A glutamate midway along an acidic helix marks this site on glutaredoxin, with more glutamates a turn away on either side and a patch of aromatic side chains nearby. The binder is a nanobody. The structures and outcomes below come from a structural model: they are plausible predictions that no experiment has checked.

Target: MSDFDQVPGEEPQVDERPRVTVYVKPSGKGLPVCQGCKATLRKLDEAGIPHNKIIVHDDHLELIDELKREATALGVACEMPFVHVYYPATTDETTWFGYQPDKINKLKEDHS

Starting nanobody: QVQLVESGGGLVQPGRSLRLSCAASGYTSSGTSMAWYRQAPGKQRELVASIRLFGRTDYADSVKGRFTISRDNGKNTVYLQMNSLKPEDTAVYYCNVPSGNYWGQGTQVTVSS

A model of the two together, with the target as the first chain:
């Protein structure tokens, strides 16, 4: 059996990996620590999952309105971090608020 | 300034499908909320489907289960997949960005035997 069945070393496909964006609170002197933000970013880094980080400032009014609308639709409080995942292969999008390690573990499987 | 260009309209028989596209330019990187409206002759323009910044969708009751709105996050393009088309779906379909109230020129969809 040598053949072929197996396709080891198959050329990497067009990048269909999920695109991850993490929305976080501002950090630094005089600001509360967002523990969920830190945990989420660390978990993503440890899992080797590429992601973008967007800092949500108080004057980002349209973005804040969109975040509040999403929290309402999900039935949860609008508490950072917020994570958005876009799946290029299917054009699906998924979101969550807070530190959710089970969802990050699922992303790791999708990035393998 | 935002520009919206619709495509994909045409003449099809009842029960068939069409896919509309709306390419948006002039945005900053993250995209925006987008919507499809339609206007039949003699009627007022009505909302068909919308997709918000983070992917949440909404549909008019008359199209639920038949139409699907989606988008390409990397290209600011929104799509409307229209399945099981009926003669009452005949209209000019418009792409809209609610923020700033931008509209495309429209694409004609005609469903007829």
């Amino acid at each position: 059996m040598s053949d072929f069945d197996q396709v080891p070393g198959e050329e990497p496909q067009v990048d269909e990996r999920p695109r991850v964006t993490v929305y976080v609170k501002p950090s630094g002197k005089g600001l509360p620590v967002c523990q969920g933000c830190k945990a989420t970013l660390r978990k993503l880094d440890e899992a080797g999952i590429p992601h973008n980080k967007i800092i949500v400032h108080d004057d980002h009014l349209e973005l804040i309105d969109e975040l509040k609308r999403e929290a309402t639709a999900l039935g949860v409080a609008c508490e950072m971090p917020f994570v958005h995942v876009y799946y290029p292969a299917t054009t699906d999008e998924t979101t969550w608020f807070g530190y959710q390690p089970d969802k990050i573990n699922k992303l790791k499987e999708d990035h393998s | 300034q935002v520009q919206l260009v619709e495509s994909g309209g045409g003449l099809v028989q009842p029960g068939r499908s069409l896919r509309l596209s709306c390419a948006a330019s002039g945005y900053t990187s993250s995209g925006t909320s987008m919507a499809w409206y339609r206007q039949a002759p003699g009627k007022q323009r009505e909302l068909v489907a919308s997709i918000r910044l983070f992917g949440r969708t909404d549909y008019a009751d008359s199209v639920k289960g038949r139409f699907t709105i989606s988008r390409d996050n990397g290209k600011n393009t929104v799509y409307l997949q229209m399945n099981s088309l009926k003669p009452e779906d005949t209209a000019v379909y418009y792409c809209n960005v609610p923020s700033g109230n931008y509209w495309g020129q429209g694409t004609q969809v005609t469903v007829s035997s």

Numbering is sequential along each chain, not an antibody scheme. The central glutamate is the target's E66, flanked by E62 and E70. Every swap is in the nanobody, and the partners named for it belong to the target. Each mutant is built on and compared with the baseline, the best design so far.

## S33H/R52Q/F54Y

In CDR1, S33 hydrogen-bonds to the target's E66. In CDR2, R52 forms a salt bridge with E66 but lies near the like charge of R69, and F54 rests against Y23, E66, L67, F82 and H84. What happens when all three change?

Prediction: Binding is expected to be much weaker. The model cannot place the mutant reliably, and no one swap can be blamed.

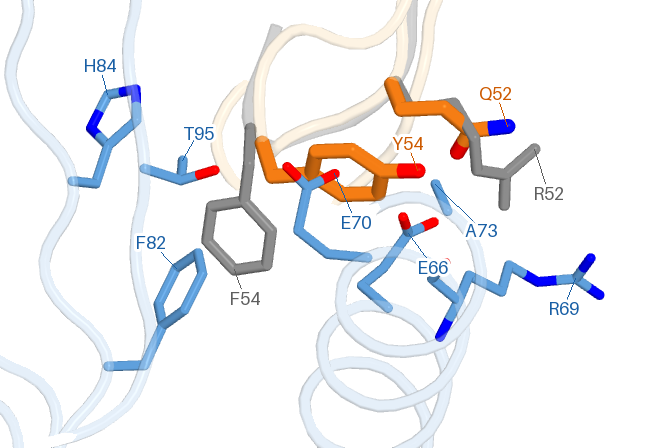
F54Y and R52Q laid onto the baseline pose near E66, R69 and F82, with old side chains gray, new ones orange and target residues blue. Only one of the repeated predictions is pictured each time, with dashes for its possible hydrogen bonds; the text follows the consensus of the predictions, so the two can differ.

## F54W

F54 sits in the target's largely hydrophobic patch around Y23, L67, F82 and H84. How does tryptophan fare there?

Prediction: This swap is expected to hurt badly. No dependable pose emerges, perhaps because the double ring is too bulky for the space.

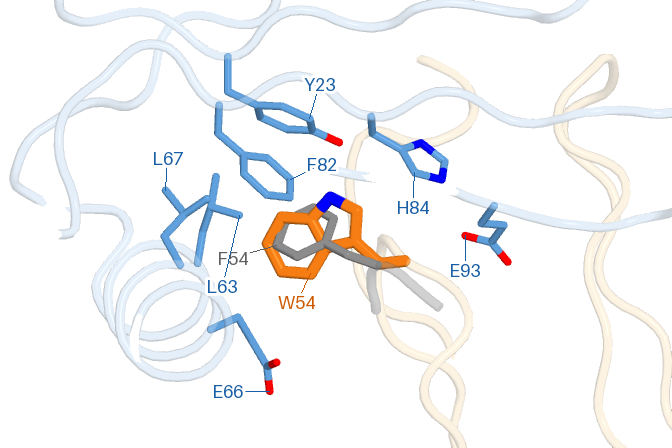
F54W beside the target's Y23, L67, F82 and H84.

## I51V/R52L/L53M

In CDR2, I51 grazes the target's E93, R52 pairs with E66 close to R69, and L53 leans on E66. What follows from swapping these neighbors together?

Prediction: Predicted binding is stronger, and this mutant becomes the baseline. V51 has no steady partner, L52 packs against R69, and M53 still leans on E66. The pose shifts: T32 and the S33 backbone gain hydrogen bonds to E66, and F54 reaches E70, while backbone bonds from G55 to E93 and R71 to Y86 disappear, as does R56's contact with A73. Relief of the repulsion between arginines may contribute, though no swap is tested alone.

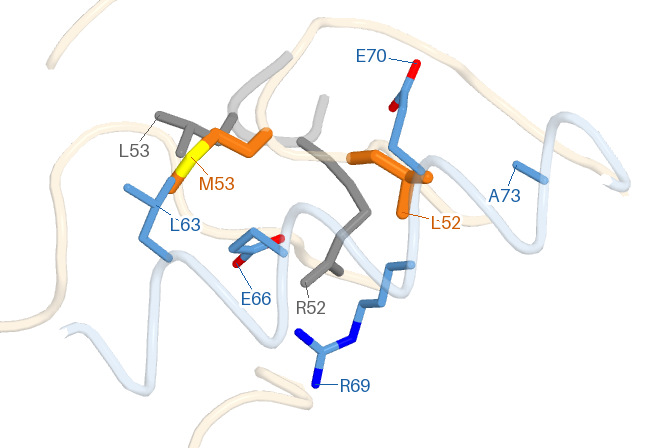
R52L and L53M near the target's E66, R69 and E70.

## R56N

R56 in CDR2 now makes a salt bridge with the target's E70, touches L74 and hydrogen-bonds to T95. What does asparagine do in its place?

Prediction: Predicted binding weakens. N56 keeps only a hydrogen bond to E70, although L52 and the F54 backbone also gain contacts there. The short, neutral amide probably cannot replace arginine's charge and reach.

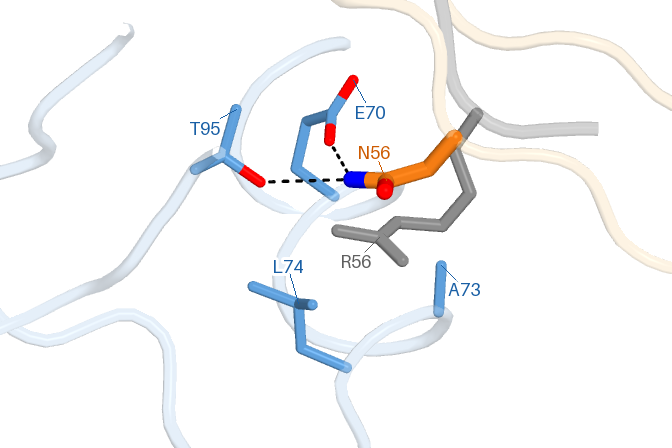
R56N with the target's E70, A73, L74 and T95.

## S99G

S99 in CDR3 lies against the target's E62. What if its side chain is removed?

Prediction: The expected loss of binding is large, with no trustworthy pose. Glycine may loosen the loop as well as giving up the contact.

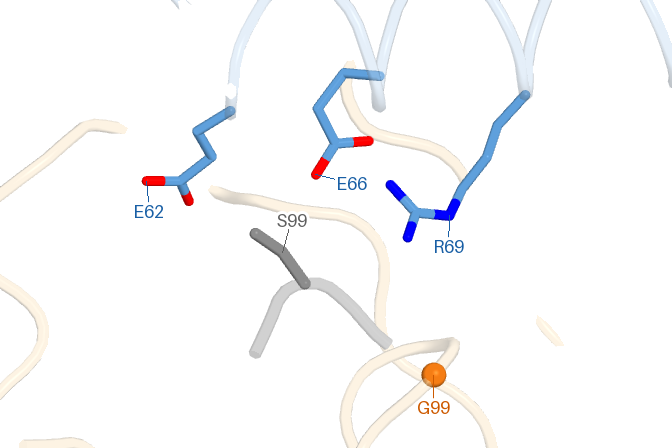
S99G laid onto the baseline pose near the target's E62, E66 and R69.

## R56Y

R56 spans the target's E70, L74 and T95. How does an aromatic ring compare?

Prediction: Much weaker binding is predicted, and the model settles on no arrangement. Like asparagine, tyrosine cannot make the salt bridge, and its rigid ring may also fit poorly.

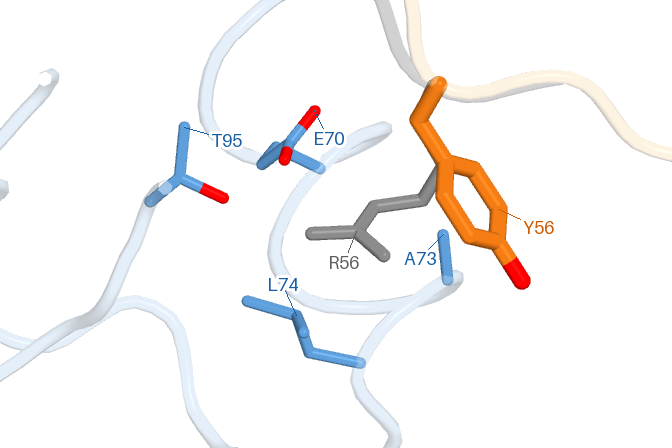
R56Y laid onto the baseline pose by the target's E70, L74 and T95.

## L52T

L52 packs against the target's R69. What is the effect of a smaller, more polar threonine?

Prediction: The swap is expected to hurt considerably. T52 leaves R69 and only brushes E70, while R56 picks up A73. Threonine is probably too short to cover the hydrocarbon stem of the target's arginine.

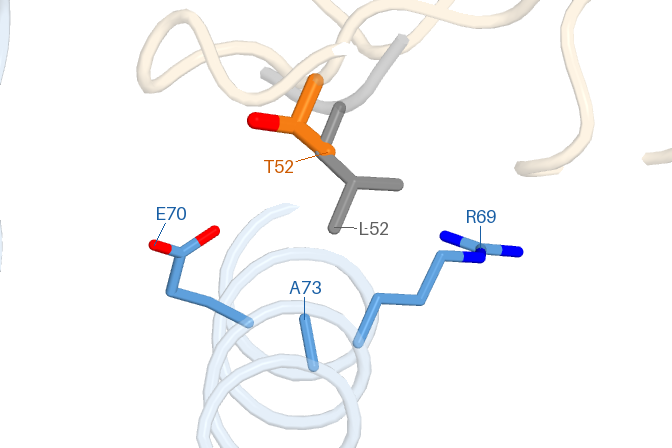
L52T near the target's R69, E70 and A73.

## S29R/F54L/R56K

S29 in CDR1 hydrogen-bonds to the target's E62, F54 contacts Y23, L67, E70, F82 and H84, and R56 bridges to E70 beside L74 and T95. How does this combination fare?

Prediction: Predicted binding falls sharply, and the pose is uncertain. Lysine keeps the positive charge, but with two other contacts changed, its own effect is unknown.

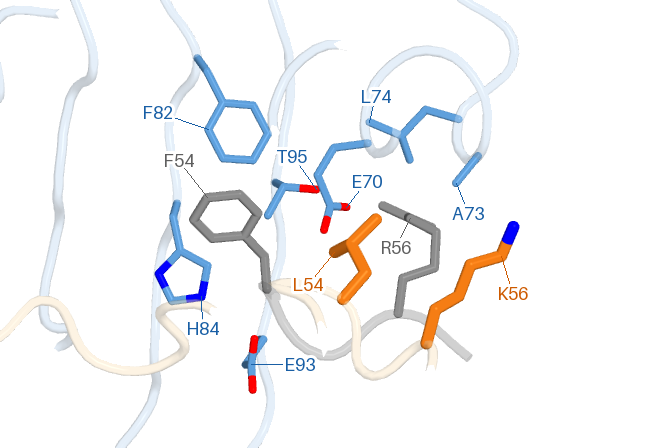
F54L and R56K near the target's E70, L74, F82 and H84.

## P98I

P98 in CDR3 only skims the target's R69. What does isoleucine change?

Prediction: Binding is predicted to be far weaker. I98 skims R69 too, and R56 gains A73, so the contacts do not explain the loss. Proline may help hold the loop's shape.

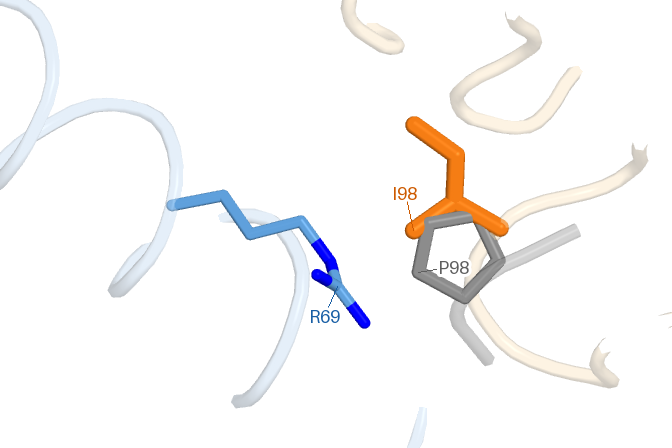
P98I beside the target's R69.

## S33Q/F54Q/P98D

S33 bonds to the target's E66 through both backbone and side chain, F54 occupies the aromatic patch, and P98 skims R69. What comes of two glutamines and an aspartate?

Prediction: Together they are expected to hurt greatly, leaving no reliable pose. A polar amide seems ill suited to the patch, but any of the swaps could contribute.

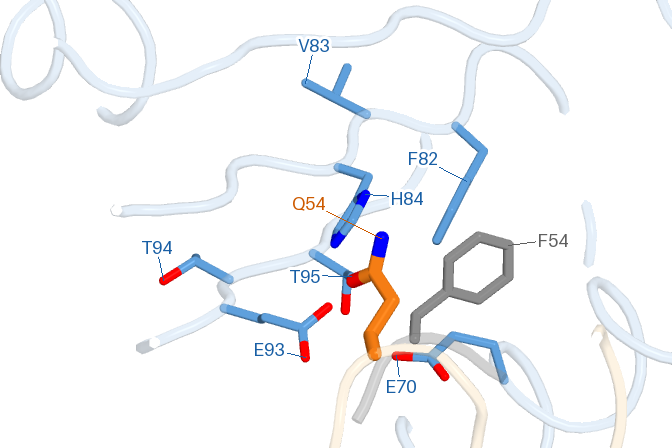
F54Q laid onto the baseline pose near the target's E70, F82 and H84.

## T32N/R56Y/S99D

T32 in CDR1 hydrogen-bonds to the target's E62 and E66, R56 pairs with E70, and S99 touches E62. What do these three swaps do together?

Prediction: Predicted binding is much weaker, without a settled pose. R56Y is already costly alone, and aspartate near E62 may add repulsion.

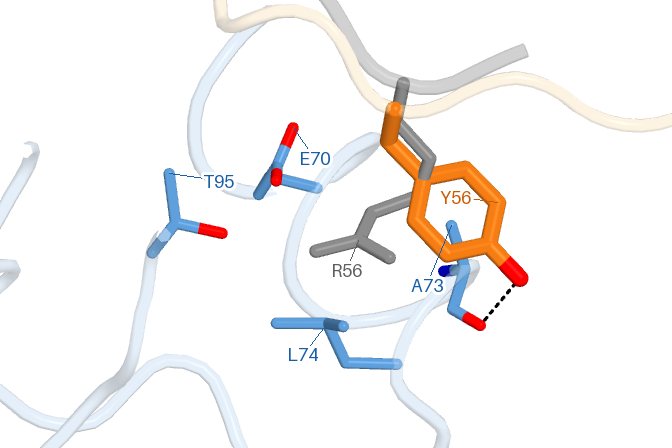
R56Y with the target's E70, A73, L74 and T95.

## G55R

G55 in CDR2 makes only slight contact with the target's E93. How does an arginine fare near this acidic residue?

Prediction: The expected cost is large, and no convincing complex forms in the model. Despite the complementary charge, the turn may need glycine's small size or backbone freedom.

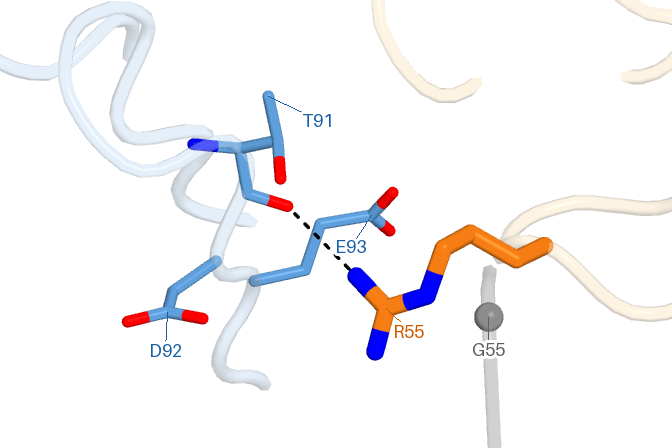
G55R near the target's T91, D92 and E93.

## F54L

F54 nestles among the target's Y23, L67, E70, F82 and H84. What happens with leucine as the only change?

Prediction: Predicted binding drops steeply, with no dependable placement. Leucine is hydrophobic too, but probably fills the patch less well than a flat ring.

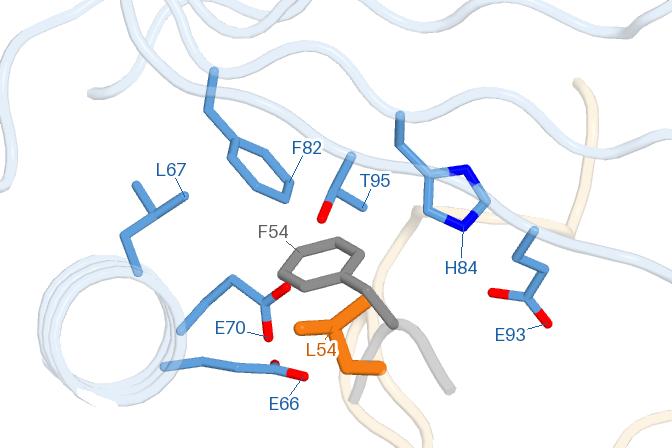
F54L near the target's L67, E70, F82 and H84.

## S29I

S29 hydrogen-bonds to the target's E62. What does a hydrophobic side chain do here?

Prediction: This is expected to hurt a great deal. I29 has no lasting target contact, although M53 gains one with L63. Losing the hydroxyl that bonds to E62 is a likely cause.

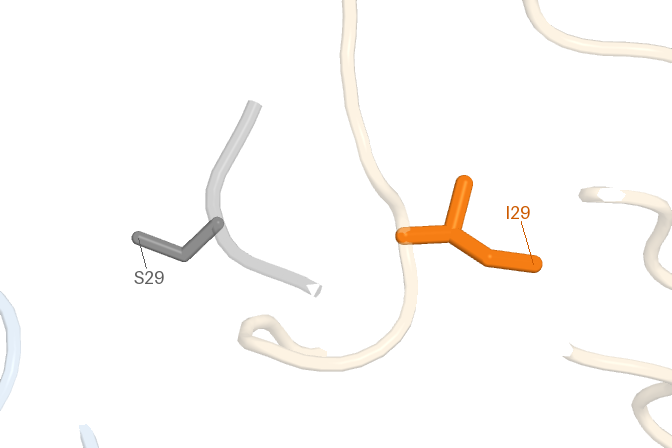
S29I, with the old binder laid onto the new pose and no target residue close enough to draw.

## T32I

T32 hydrogen-bonds to both E62 and E66 on the target. What if isoleucine replaces it?

Prediction: The swap is expected to help, and it joins the baseline. I32 only grazes E66, but Y27 now packs against E62 and T28 bonds to it through the backbone. R56 gains A73 and loses T95. The benefit seems indirect, perhaps from CDR1 resettling around E62.

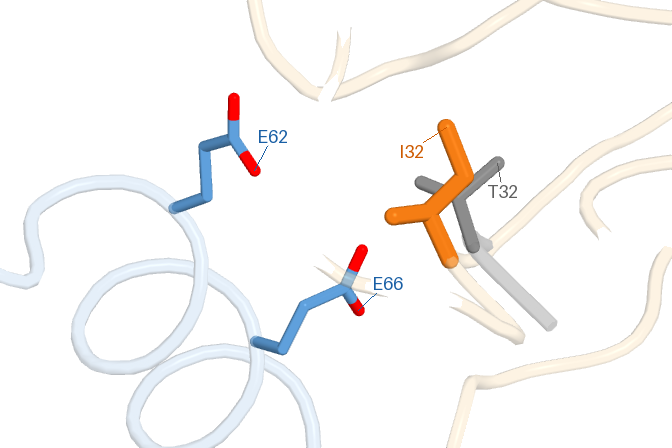
T32I beside the target's E62 and E66.

## L52S/G55T/R56Y

L52 lies against the target's R69, G55 brushes E93, and R56 bridges to E70 while touching A73 and L74. How do three hydroxyl-bearing replacements compare?

Prediction: Far weaker binding is expected, and the pose is unresolved. This fits the earlier single swaps at these positions, though each one's share is unknown.

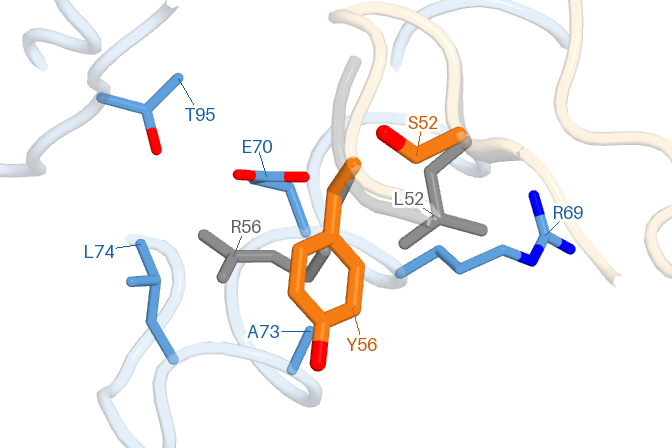
R56Y and L52S laid onto the baseline pose near the target's R69, E70 and L74.

## S99G with I32 in place

S99 now only grazes the target's D65 and R69. What does glycine do in this setting?

Prediction: Again, predicted binding is much weaker and no firm pose appears. Such light contacts hardly explain it, which suggests a role for serine in loop shape.

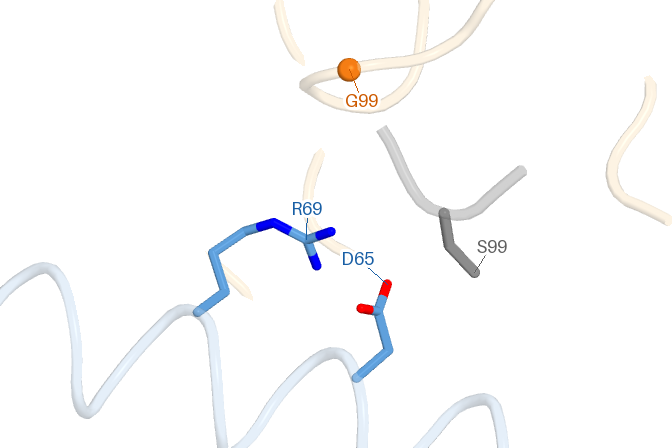
S99G laid onto the baseline pose near the target's D65 and R69.

## G26L/L52F/F54L

G26 in CDR1 brushes the target's E62, L52 packs against R69, and F54 covers the aromatic patch along with E66 and E70. What results from this set of hydrophobic swaps?

Prediction: Predicted binding is about the same, so the baseline stays. The nanobody adopts a different pose, with L26 on the target's F4, F52 on E66, and L54 on E70 and F82. That rearrangement may be why F54L is tolerated here though costly alone.

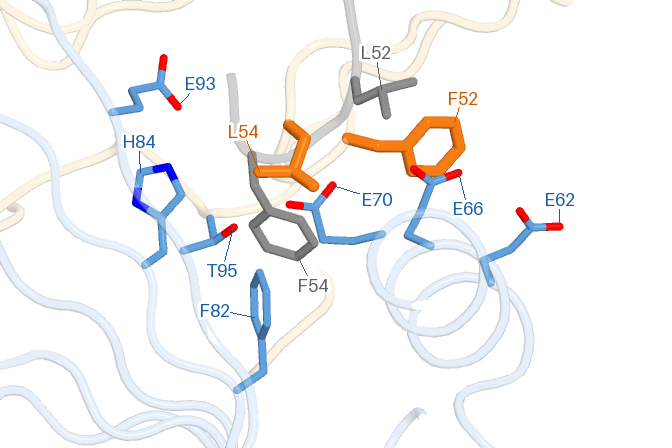
F54L and L52F near the target's E66, E70 and F82.

## S33E

S33 holds the target's E66 with backbone and side-chain hydrogen bonds, not far from R69. How does glutamate fare?

Prediction: The swap is expected to hurt severely. E33 forms a salt bridge with R69 but sits near the like charge of E66. The pose shifts, so Y27 and T28 lose E62, while framework residues R71 and N73 engage the target's E93 and Y86. Repulsion and the lost bonds probably outweigh these gains.

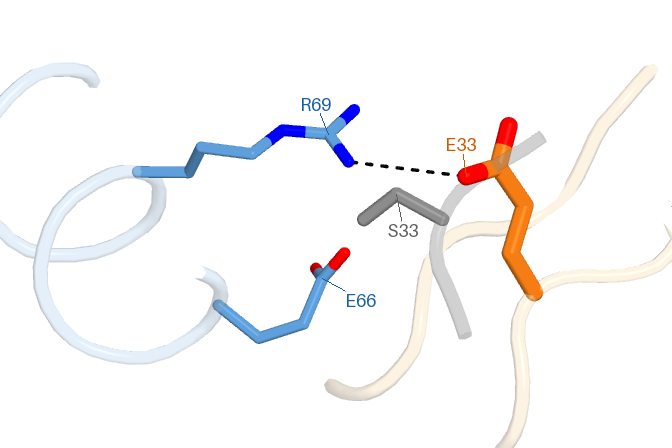
S33E with the target's E66 and R69.

## What the target wants

The best design carries T32I/I51V/R52L/L53M. Its interface is modelled with confidence, and its predicted binding is much stronger than the starting nanobody's.

Final nanobody: QVQLVESGGGLVQPGRSLRLSCAASGYTSSGISMAWYRQAPGKQRELVASVLMFGRTDYADSVKGRFTISRDNGKNTVYLQMNSLKPEDTAVYYCNVPSGNYWGQGTQVTVSS

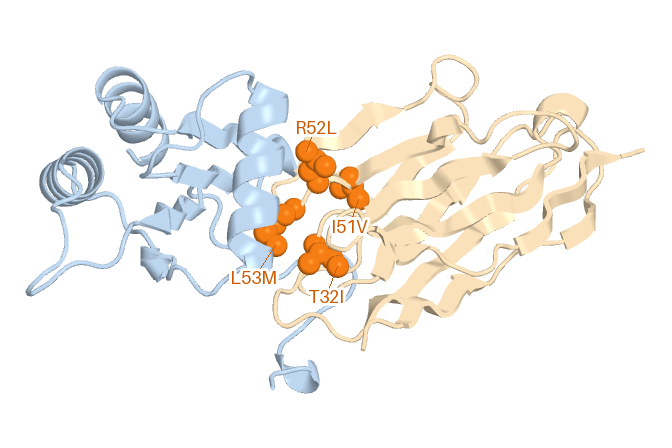
The final complex, with the target pale blue, the nanobody pale orange and side chains that differ from the start as orange spheres.

The predictions favor small, neutral hydrogen-bond donors against the target's acidic helix: T28 and S29 for E62, supported by Y27, and S33 for E66. At nanobody position 32, isoleucine does better than threonine despite giving up direct bonds.

In CDR2, they favor phenylalanine at 54 for the patch formed by the target's Y23, L67, F82 and H84, and a long, positive arginine at 56 for E70, A73 and L74. Leucine at 52 suits the target's R69, with methionine at 53 resting on E66.

In this pose, the predictions argue against a negative charge at 33, a hydrophobic swap at 29, a short polar residue at 52, resizing F54 or neutralizing R56. They also favor keeping G55, P98 and S99, which touch the target only lightly but may shape the loops.